# Reading mutations in a minibinder against a bacterial plasmid stabilization protein

This site poses a problem of mixed chemistry: a binder must accommodate a cluster of arginines, several acidic side chains, polar amides and a small leucine patch, all on one surface. The target is a bacterial plasmid stabilization system protein, or possibly one domain of it.

Target sequence: MERVSYHRLARRELNEAAQYYESESPCLGAAFLDEVEHCTQAIANFPEAAPLITETIRRRLLLRFPYALLYTIKSDRVRVLAVMNLKRRPMYWVGRE

The starting design, an 84-residue helical minibinder: QNEAVRNAVRIFMRILYAALGIDPEDEDAKRLSSLIQENVTDWDEFQAKVEAAFTPEDDEALENAESDEEAFAILSAVFERALA

This is the structural model for those sequences.
């Protein structure tokens, strides 16, 4: 199993989204996190399965929520660069490593 | 007691453990989560303190950690600073 690490800003984005959903309805933040965890595990098991959106960054869509995990594959791990809200378009995550 | 704050802390700790590959059922992880739950009354203040306690050196060390034990040690030190 590949090691997975989150960029500090991706961790912040994940927390902000989960807290938002939980404030909207009990257990909705938990449901969001369940799906993020499943996607993260899928990425760790099959890191090359998701399509590239740049030369190095891959994007995996969540099923129930309008979010995607953006990640790169490094020599010894997978690095999640962003938890991207699909309803927002500037490319605010460009340049993260 | 403020159930909303407890729930926010629970979500925060869950994310942190998941991001670091720490088993939330690990006895040390459960103890840390309980300690934080018992000592946090204001979610915004807690979150700000934890973010301030994380240094660039901590982020680099966590990124380069070679074991869950090393990552947990770094994390515990961050929370000791944040709760002090």
């Amino acid at each position: 199993m590949e090691r997975v690490s989150y960029h500090r800003l991706a961790r912040r984005e994940l927390n902000e989204a989960a807290q938002y959903y939980e404030s909207e309805s009990p257990c909705l933040g938990a449901a969001f996190l369940d799906e993020v965890e499943h996607c993260t595990q899928a990425i760790a098991n099959f890191p090359e399965a998701a399509p590239l959106i740049t030369e190095t960054i891959r994007r995996r869509l969540l099923l129930r929520f309008p979010y995607a995990l953006l990640y790169t594959i490094k020599s010894d791990r997978v690095r999640v660069l962003a938890v991207m809200n699909l309803k927002r378009r500037p490319m605010y995550w460009v340049g993260r490593e | 007691q403020n159930e909303a704050v407890r729930n926010a802390v629970r979500i925060f700790m869950r994310i942190l453990y998941a991001a670091l590959g720490i088993d939330p059922e690990d006895e040390d992880a459960k103890r840390l989560s309980s300690l934080i739950q018992e000592n946090v009354t204001d979610w915004d203040e807690f979150q700000a303190k934890v973010e301030a306690a994380f240094t660039p050196e901590d982020d680099e060390a966590l990124e380069n950690a070679e074991s869950d034990e090393e990552a947990f040690a770094i994390l515990s030190a961050v929370f000791e600073r944040a709760l002090a």

All structures here are predicted, and every verdict on binding is computed from them rather than measured.

At the start, binder helix 1 lies against the target's helices, while binder helices 3 and 4 bring acidic residues to target arginines. Each round mutates the running best, and a mutation is carried forward only where stated.

## Round 1: R14K

Problem: Can lysine stand in for Arg14 in binder helix 1?

Solution: The modelled interaction gets much weaker. Arg14 rests against target Leu33 and forms salt bridges with target Asp34 and Glu37, whereas the lysine variant cannot be placed reliably. Charge alone seems insufficient; arginine's longer reach and broad guanidinium group may be needed to span both acids.

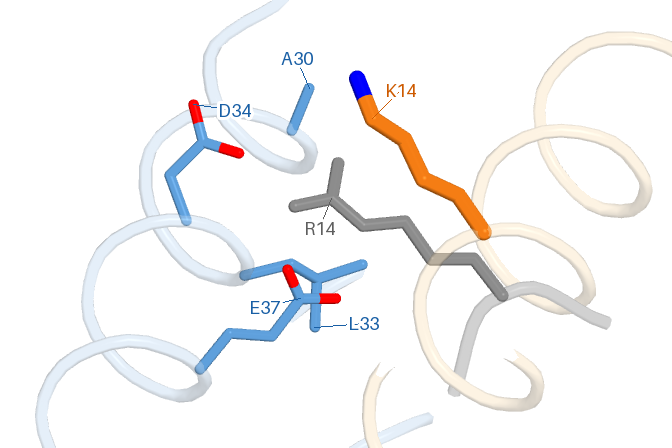
R14K overlaid on the earlier pose, with the old side chain gray, the new one orange, and target Ala30, Leu33, Asp34 and Glu37 blue. Here and below, any dashes link polar atoms that lie close in one sampled model; the text goes by what most predictions agree on, which may be fewer bonds.

## Round 2: N7R and A8N

Problem: What follows from enlarging two neighbours in binder helix 1?

Solution: Computed binding goes down sharply. Binder Asn7 had hydrogen-bonded to target Glu22, and binder Ala8 had a backbone hydrogen bond with target Gln19. Although arginine could in principle pair with that glutamate, no dependable arrangement emerges, and neither mutation can be blamed separately.

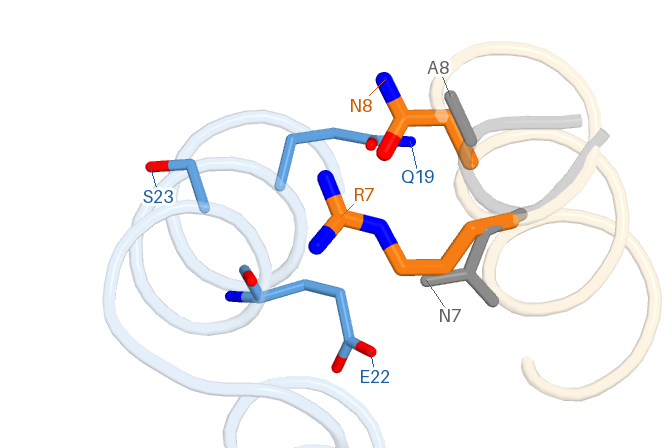
N7R and A8N overlaid on the earlier pose, near target Gln19, Glu22 and Ser23.

## Round 3: W43Y

Problem: How does tyrosine compare with Trp43 in binder helix 3?

Solution: The modelled interface improves. Tryptophan simply leaned on target Gln19; tyrosine keeps that contact and hydrogen-bonds to target Asn15 and Gln19. Its hydroxyl, both a donor and an acceptor, probably suits these amides. Binder Leu16 also gains contact with target Arg11. W43Y is carried forward.

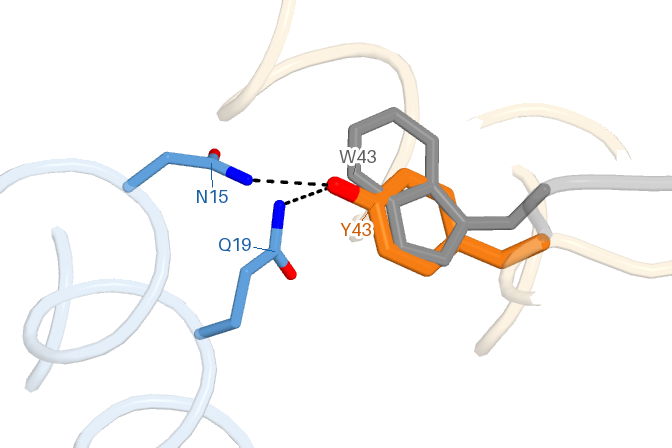
W43Y beside target Asn15 and Gln19.

## Round 4: R14V and E51D

Problem: What if binder Arg14 becomes valine while Glu51, in helix 3, shortens to aspartate?

Solution: The predicted effect is strongly negative, with no reliable bound structure. Valine cannot reproduce the salt bridges to target Asp34 and Glu37. Aspartate retains the charge with which Glu51 engaged target Arg12, but this round cannot separate the two mutations.

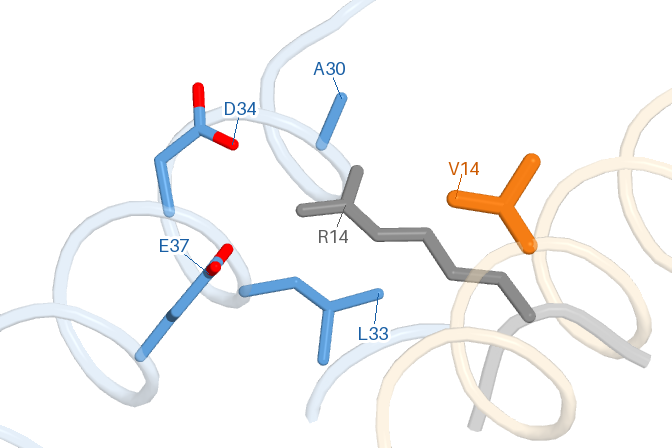
R14V overlaid on the earlier pose, near target Leu33, Asp34 and Glu37.

## Round 5: R14E

Problem: What does reversing the charge at binder position 14 do?

Solution: It is predicted to be very harmful, and the binder's placement becomes uncertain. Glutamate would sit where arginine paired with target Asp34 and Glu37, presumably turning attraction into repulsion.

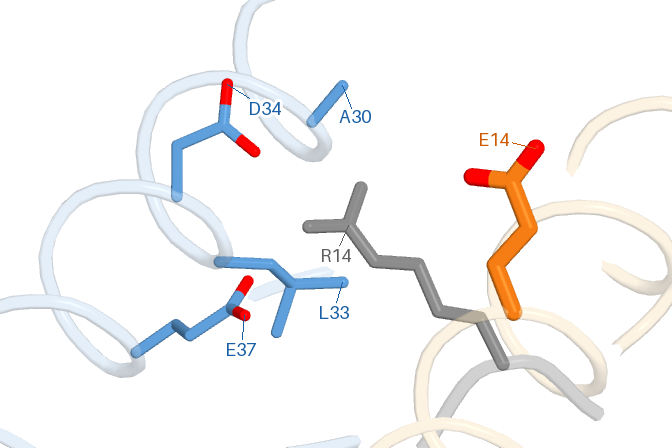
R14E overlaid on the earlier pose, facing target Leu33, Asp34 and Glu37.

## Round 6: Q47E

Problem: Does it matter if Gln47 in binder helix 3 becomes an acid?

Solution: Computed binding goes up. Both side chains only graze target Asn15, so the local contact does not explain the gain. Elsewhere, target Arg11 switches its salt bridge from binder Asp59 to binder Glu51. Extra negative charge may suit this arginine-rich surface. Q47E joins W43Y in the running best.

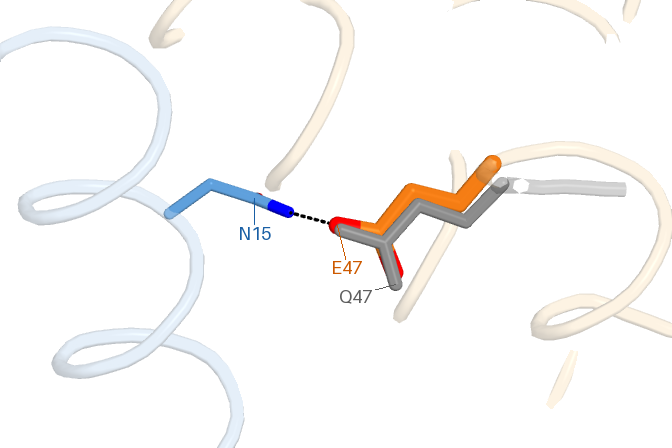
Q47E next to target Asn15.

## Round 7: A19E

Problem: How does glutamate fare in place of Ala19 in binder helix 1?

Solution: The modelled interface deteriorates markedly. Like alanine, glutamate lies against target Tyr6 and Arg11, and it adds a salt bridge to the latter. However, binder Asn7 loses its hydrogen bond to target Glu22, and binder Leu16 leaves target Arg11. The larger side chain may unsettle the helix, costing more than the new pair returns.

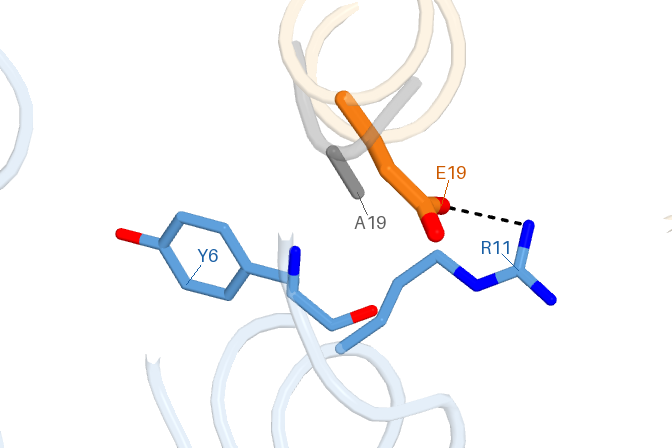
A19E with target Tyr6 and Arg11.

## Round 8: R14I

Problem: What happens with hydrophobic isoleucine at binder position 14?

Solution: The modelled interaction gets far weaker. Isoleucine forfeits both salt bridges and hardly reaches target Leu33, while binder Glu51 stops packing against target Arg12. A short, branched side chain apparently replaces neither arginine's charged tip nor its long nonpolar stem.

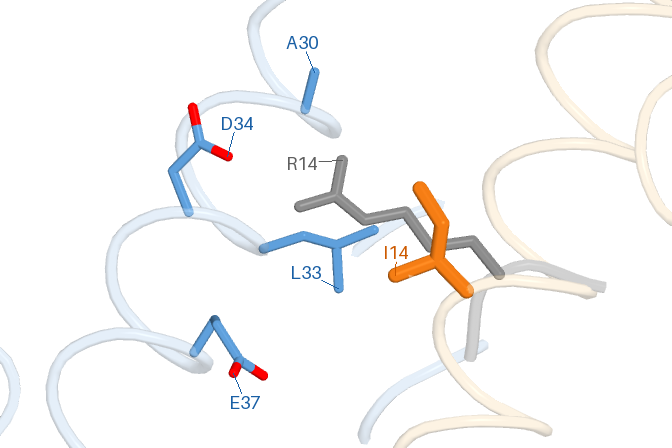
R14I near target Ala30, Leu33, Asp34 and Glu37.

## Round 9: R14E

Problem: How does R14E fare now that the binder carries Q47E?

Solution: Again the predicted effect is strongly negative. With the partner for target Asp34 and Glu37 gone, no trustworthy complex is predicted. The gain in helix 3 does not offset the likely repulsion.

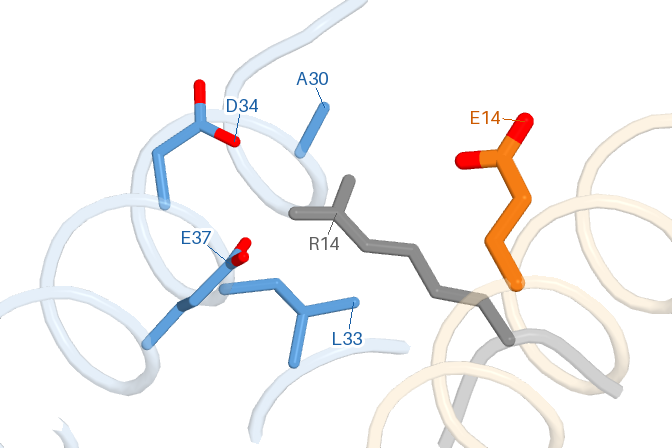
R14E laid onto the earlier pose, with target Ala30, Leu33, Asp34 and Glu37.

## Round 10: A8Q and E51M

Problem: What comes of placing glutamine at binder position 8 and methionine at 51?

Solution: Computed binding goes down steeply. Gln8 keeps the backbone hydrogen bond with target Gln19, adding another hydrogen bond and packing there. Uncharged Met51, however, gives up the salt bridges to target Arg11 and Arg12 and finds no lasting partner. Binder Ile11 and Leu16 also lose contact with target Gln19 and Arg11, respectively. The missing acid is a plausible cause, though not an isolated one.

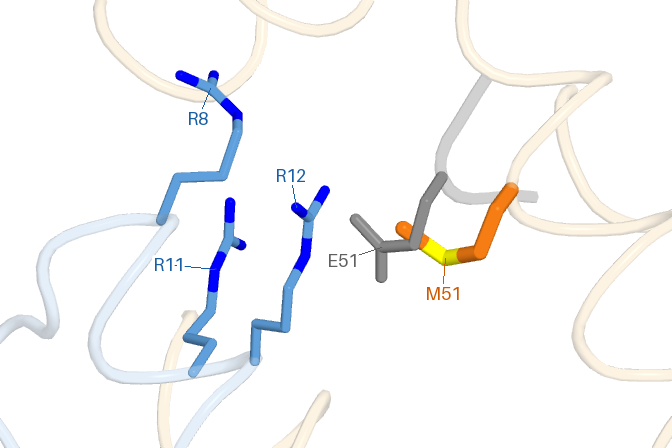
E51M with target Arg8, Arg11 and Arg12.

## Round 11: A19R

Problem: How does the binder respond to arginine in place of Ala19?

Solution: This mutation is predicted to be highly harmful. Alanine fitted against target Tyr6 and Arg11, but the variant has no well-defined placement. Bulk and positive charge beside a target arginine probably both count against it.

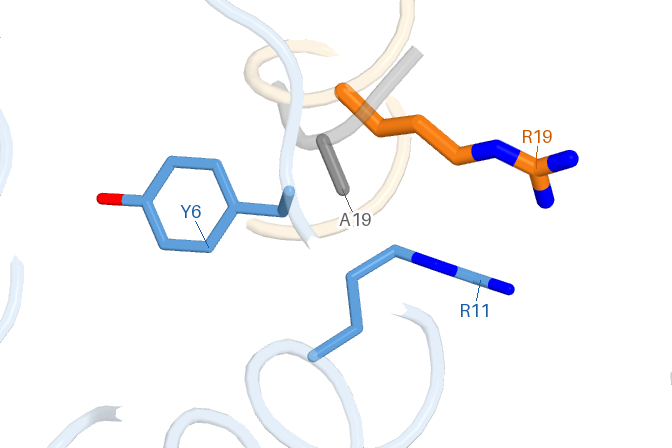
A19R beside target Tyr6 and Arg11.

## Round 12: I15L and E51L

Problem: What is the effect of leucine at binder positions 15, in helix 1, and 51?

Solution: The modelled interface deteriorates severely. Leu15 touches target Leu14, Asn15 and Leu33, just as isoleucine did. Leu51 loses the hold on target Arg11 and Arg12, and binder Leu16 again parts from target Arg11. As in round 10, suspicion falls on removing the acid, although the accompanying mutation could contribute.

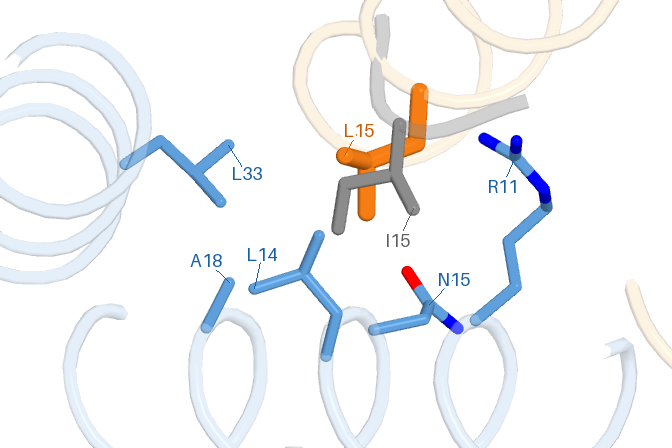
I15L among target Leu14, Asn15, Ala18 and Leu33.

## Round 13: I15V and A71K

Problem: What if binder Ile15 shrinks to valine and Ala71, in helix 5, becomes lysine?

Solution: The modelled interaction gets stronger. Val15 retains contact with target Leu14, Asn15 and Leu33, while position 71 has no steady target partner before or after. Binder Ile11 now reaches target Ala18, binder Glu51 takes over from Asp59 in pairing with target Arg8, and binder Glu63 gains a backbone hydrogen bond with target Arg3. Valine may let the helix settle more snugly, but neither mutation can claim the credit alone. Both are carried forward.

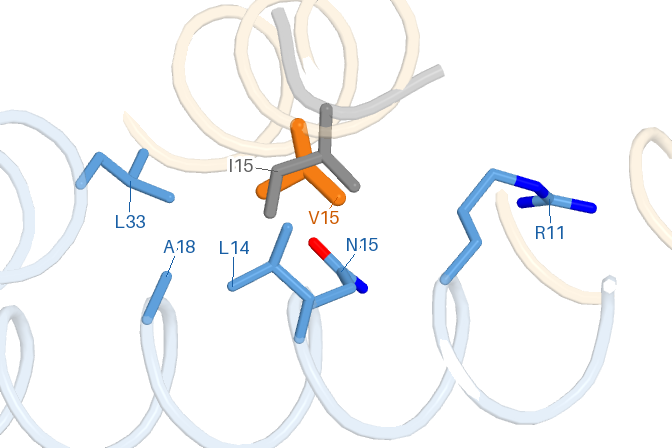
I15V among target Leu14, Asn15, Ala18 and Leu33.

## Round 14: E51D

Problem: What does shortening binder Glu51 do on its own?

Solution: It is predicted to be harmless, with about the same result. The salt bridges shift from target Arg8 and Arg11 to Arg8 and Arg12, while binder Asp59 picks up target Arg11. The cluster seems to accept either acid, which suggests that R14V drove the loss in round 4. The running best keeps Glu51.

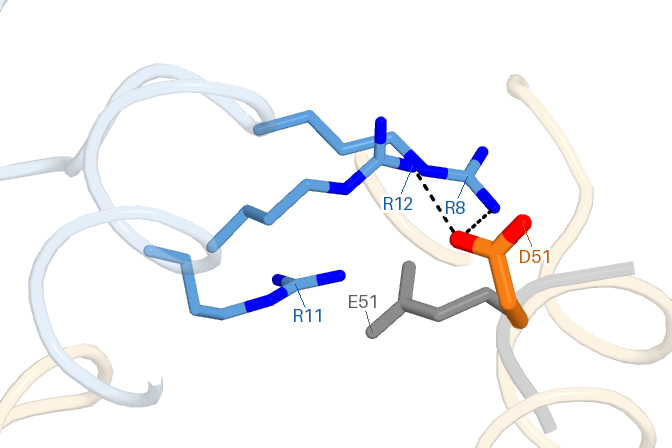
E51D facing target Arg8, Arg11 and Arg12.

## Round 15: A19Y

Problem: How does an aromatic ring fare at binder position 19?

Solution: Computed binding goes down. Tyrosine keeps alanine's contacts and adds target Arg8, and binder Ile11 gains target Gly29. Yet binder Glu51 loses its salt bridge and backbone hydrogen bond with target Arg8, and binder Leu16 loses target Arg11. The ring seems to displace useful interactions, though it costs less than glutamate or arginine did.

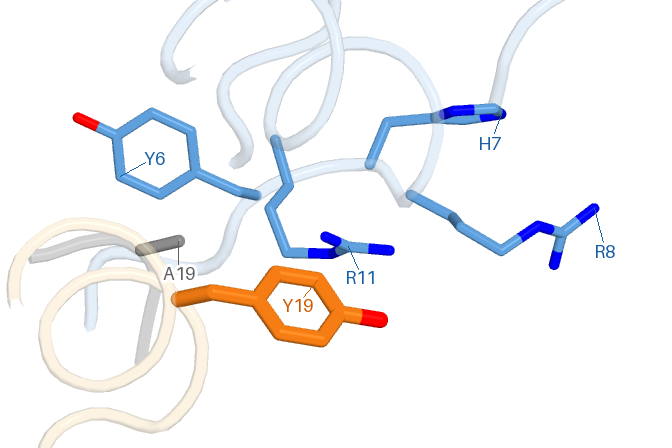
A19Y near target Tyr6, His7, Arg8 and Arg11.

## Round 16: R14K and A19R

Problem: What happens when these two mutations in binder helix 1 are combined?

Solution: The modelled interaction gets much weaker, as it did with each alone. Arg14 had engaged the target's acidic pair, and Ala19 had met target Tyr6 and Arg11. With both replaced, the binder cannot be positioned with confidence.

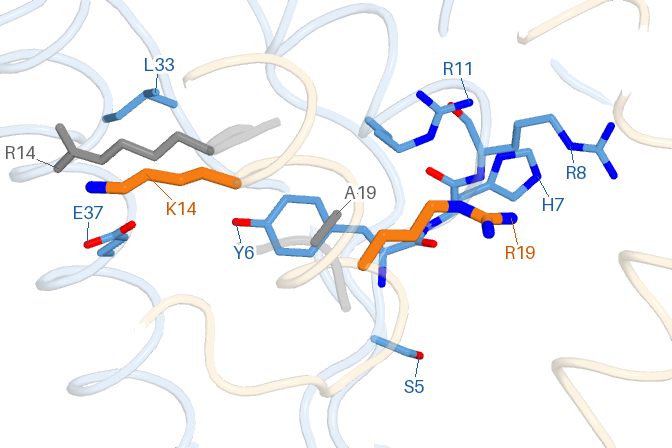
A19R and R14K with target Tyr6, Arg11, Leu33 and Glu37.

## Round 17: D59E

Problem: Does lengthening Asp59 in binder helix 4 make a difference?

Solution: Computed binding is essentially unchanged. Aspartate merely brushed target Arg8, whereas glutamate forms a salt bridge with target Arg11. Binder Glu51 loses its own bridge to that arginine and its packing against target Arg12, so the changes appear to cancel. Asp59 stays.

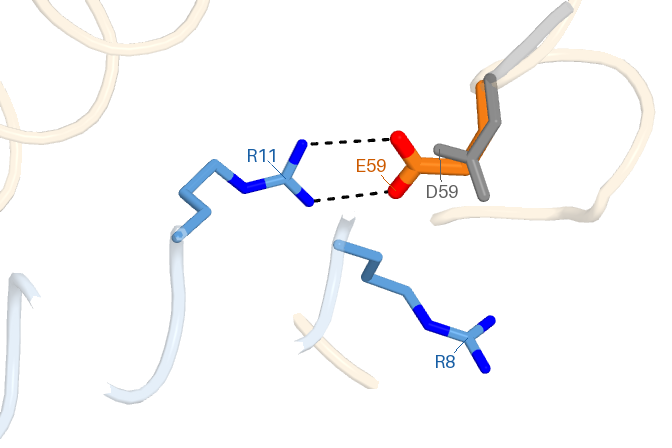
D59E near target Arg8 and Arg11.

## Round 18: V15Q

Problem: What does polar glutamine do in place of binder Val15?

Solution: The predicted effect is negative and large. Valine nestled against target Leu14, Asn15 and Leu33, while the variant yields no convincing bound arrangement. Burying an amide among leucines probably strips it of water without enough compensation.

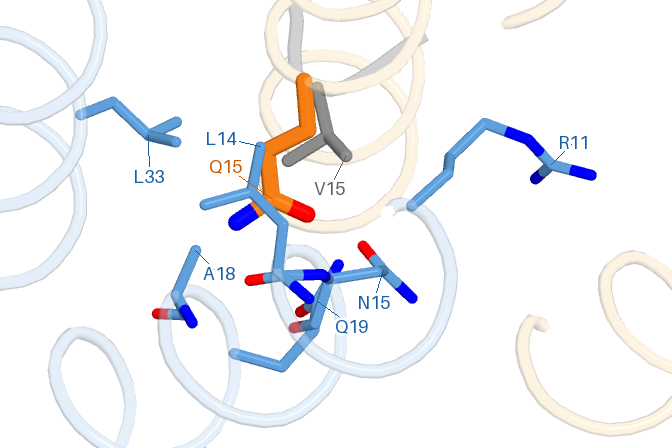
V15Q overlaid on the earlier pose, among target Leu14, Asn15 and Leu33.

## Round 19: R14E and V15I

Problem: What results from glutamate at binder position 14 with isoleucine restored at 15?

Solution: The modelled interface deteriorates greatly. Ile15 keeps valine's partners, but Glu14 retains none of arginine's. Binder Phe54 and Asp59 engage target Arg8, while the hydrogen bonds to target Glu22 and Arg3 and the contact with target Ala18 disappear. Rounds 5 and 9 point to charge reversal as the main cause.

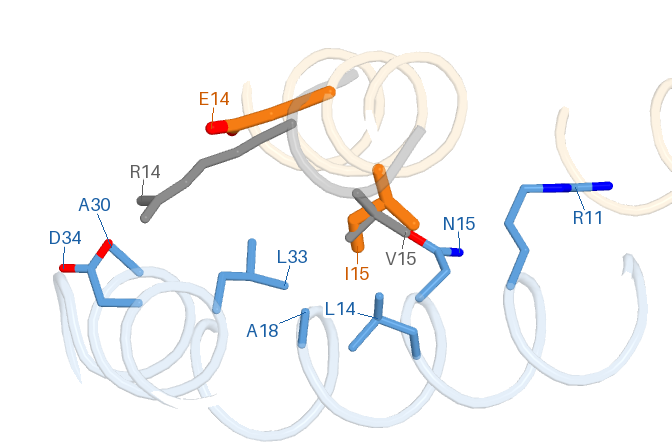
V15I and R14E with target Leu14, Asn15, Leu33 and Asp34.

## The overall best design

The round 13 design, carrying I15V, W43Y, Q47E and A71K, ranks highest. Its interface is confidently predicted, and its modelled interaction is much stronger than that of the start.

Final sequence: QNEAVRNAVRIFMRVLYAALGIDPEDEDAKRLSSLIQENVTDYDEFEAKVEAAFTPEDDEALENAESDEEKFAILSAVFERALA

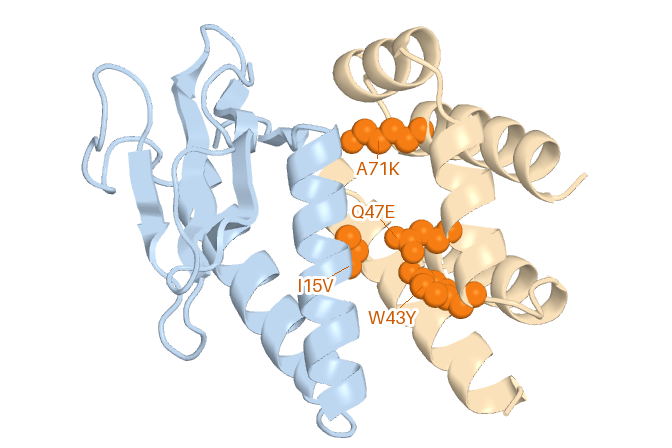
The whole final complex, with the target pale blue, the binder pale orange and side chains that differ from the start as orange spheres.

## What this target wants from a binder

The predictions favor arginine at binder position 14, lying across target Leu33 and bridging target Asp34 and Glu37. Beside it they favor a compact hydrophobic residue at 15, such as valine, for the leucine patch, and alanine at 19 against target Tyr6 and Arg11. Binder Asn7, Ala8 and Ile11 extend this helix's contacts to target Ala18, Gln19 and Glu22.

For the target's amides, the models favor hydrogen-bonding partners: binder Tyr43 bonds to target Asn15 and Gln19, and in the final model binder Glu47 also bonds to target Asn15. For the target's arginines they favor acids, with either glutamate or aspartate at binder positions 51 and 59. Binder Glu63, never varied, pairs with target Arg77 and Arg79.

The predictions argue against replacing binder Arg14, even with lysine, enlarging Ala19, or putting glutamine at 15. They probably also disfavor a nonpolar residue at 51, though that was tested only alongside other mutations. Any new contact should be weighed against the ones it displaces.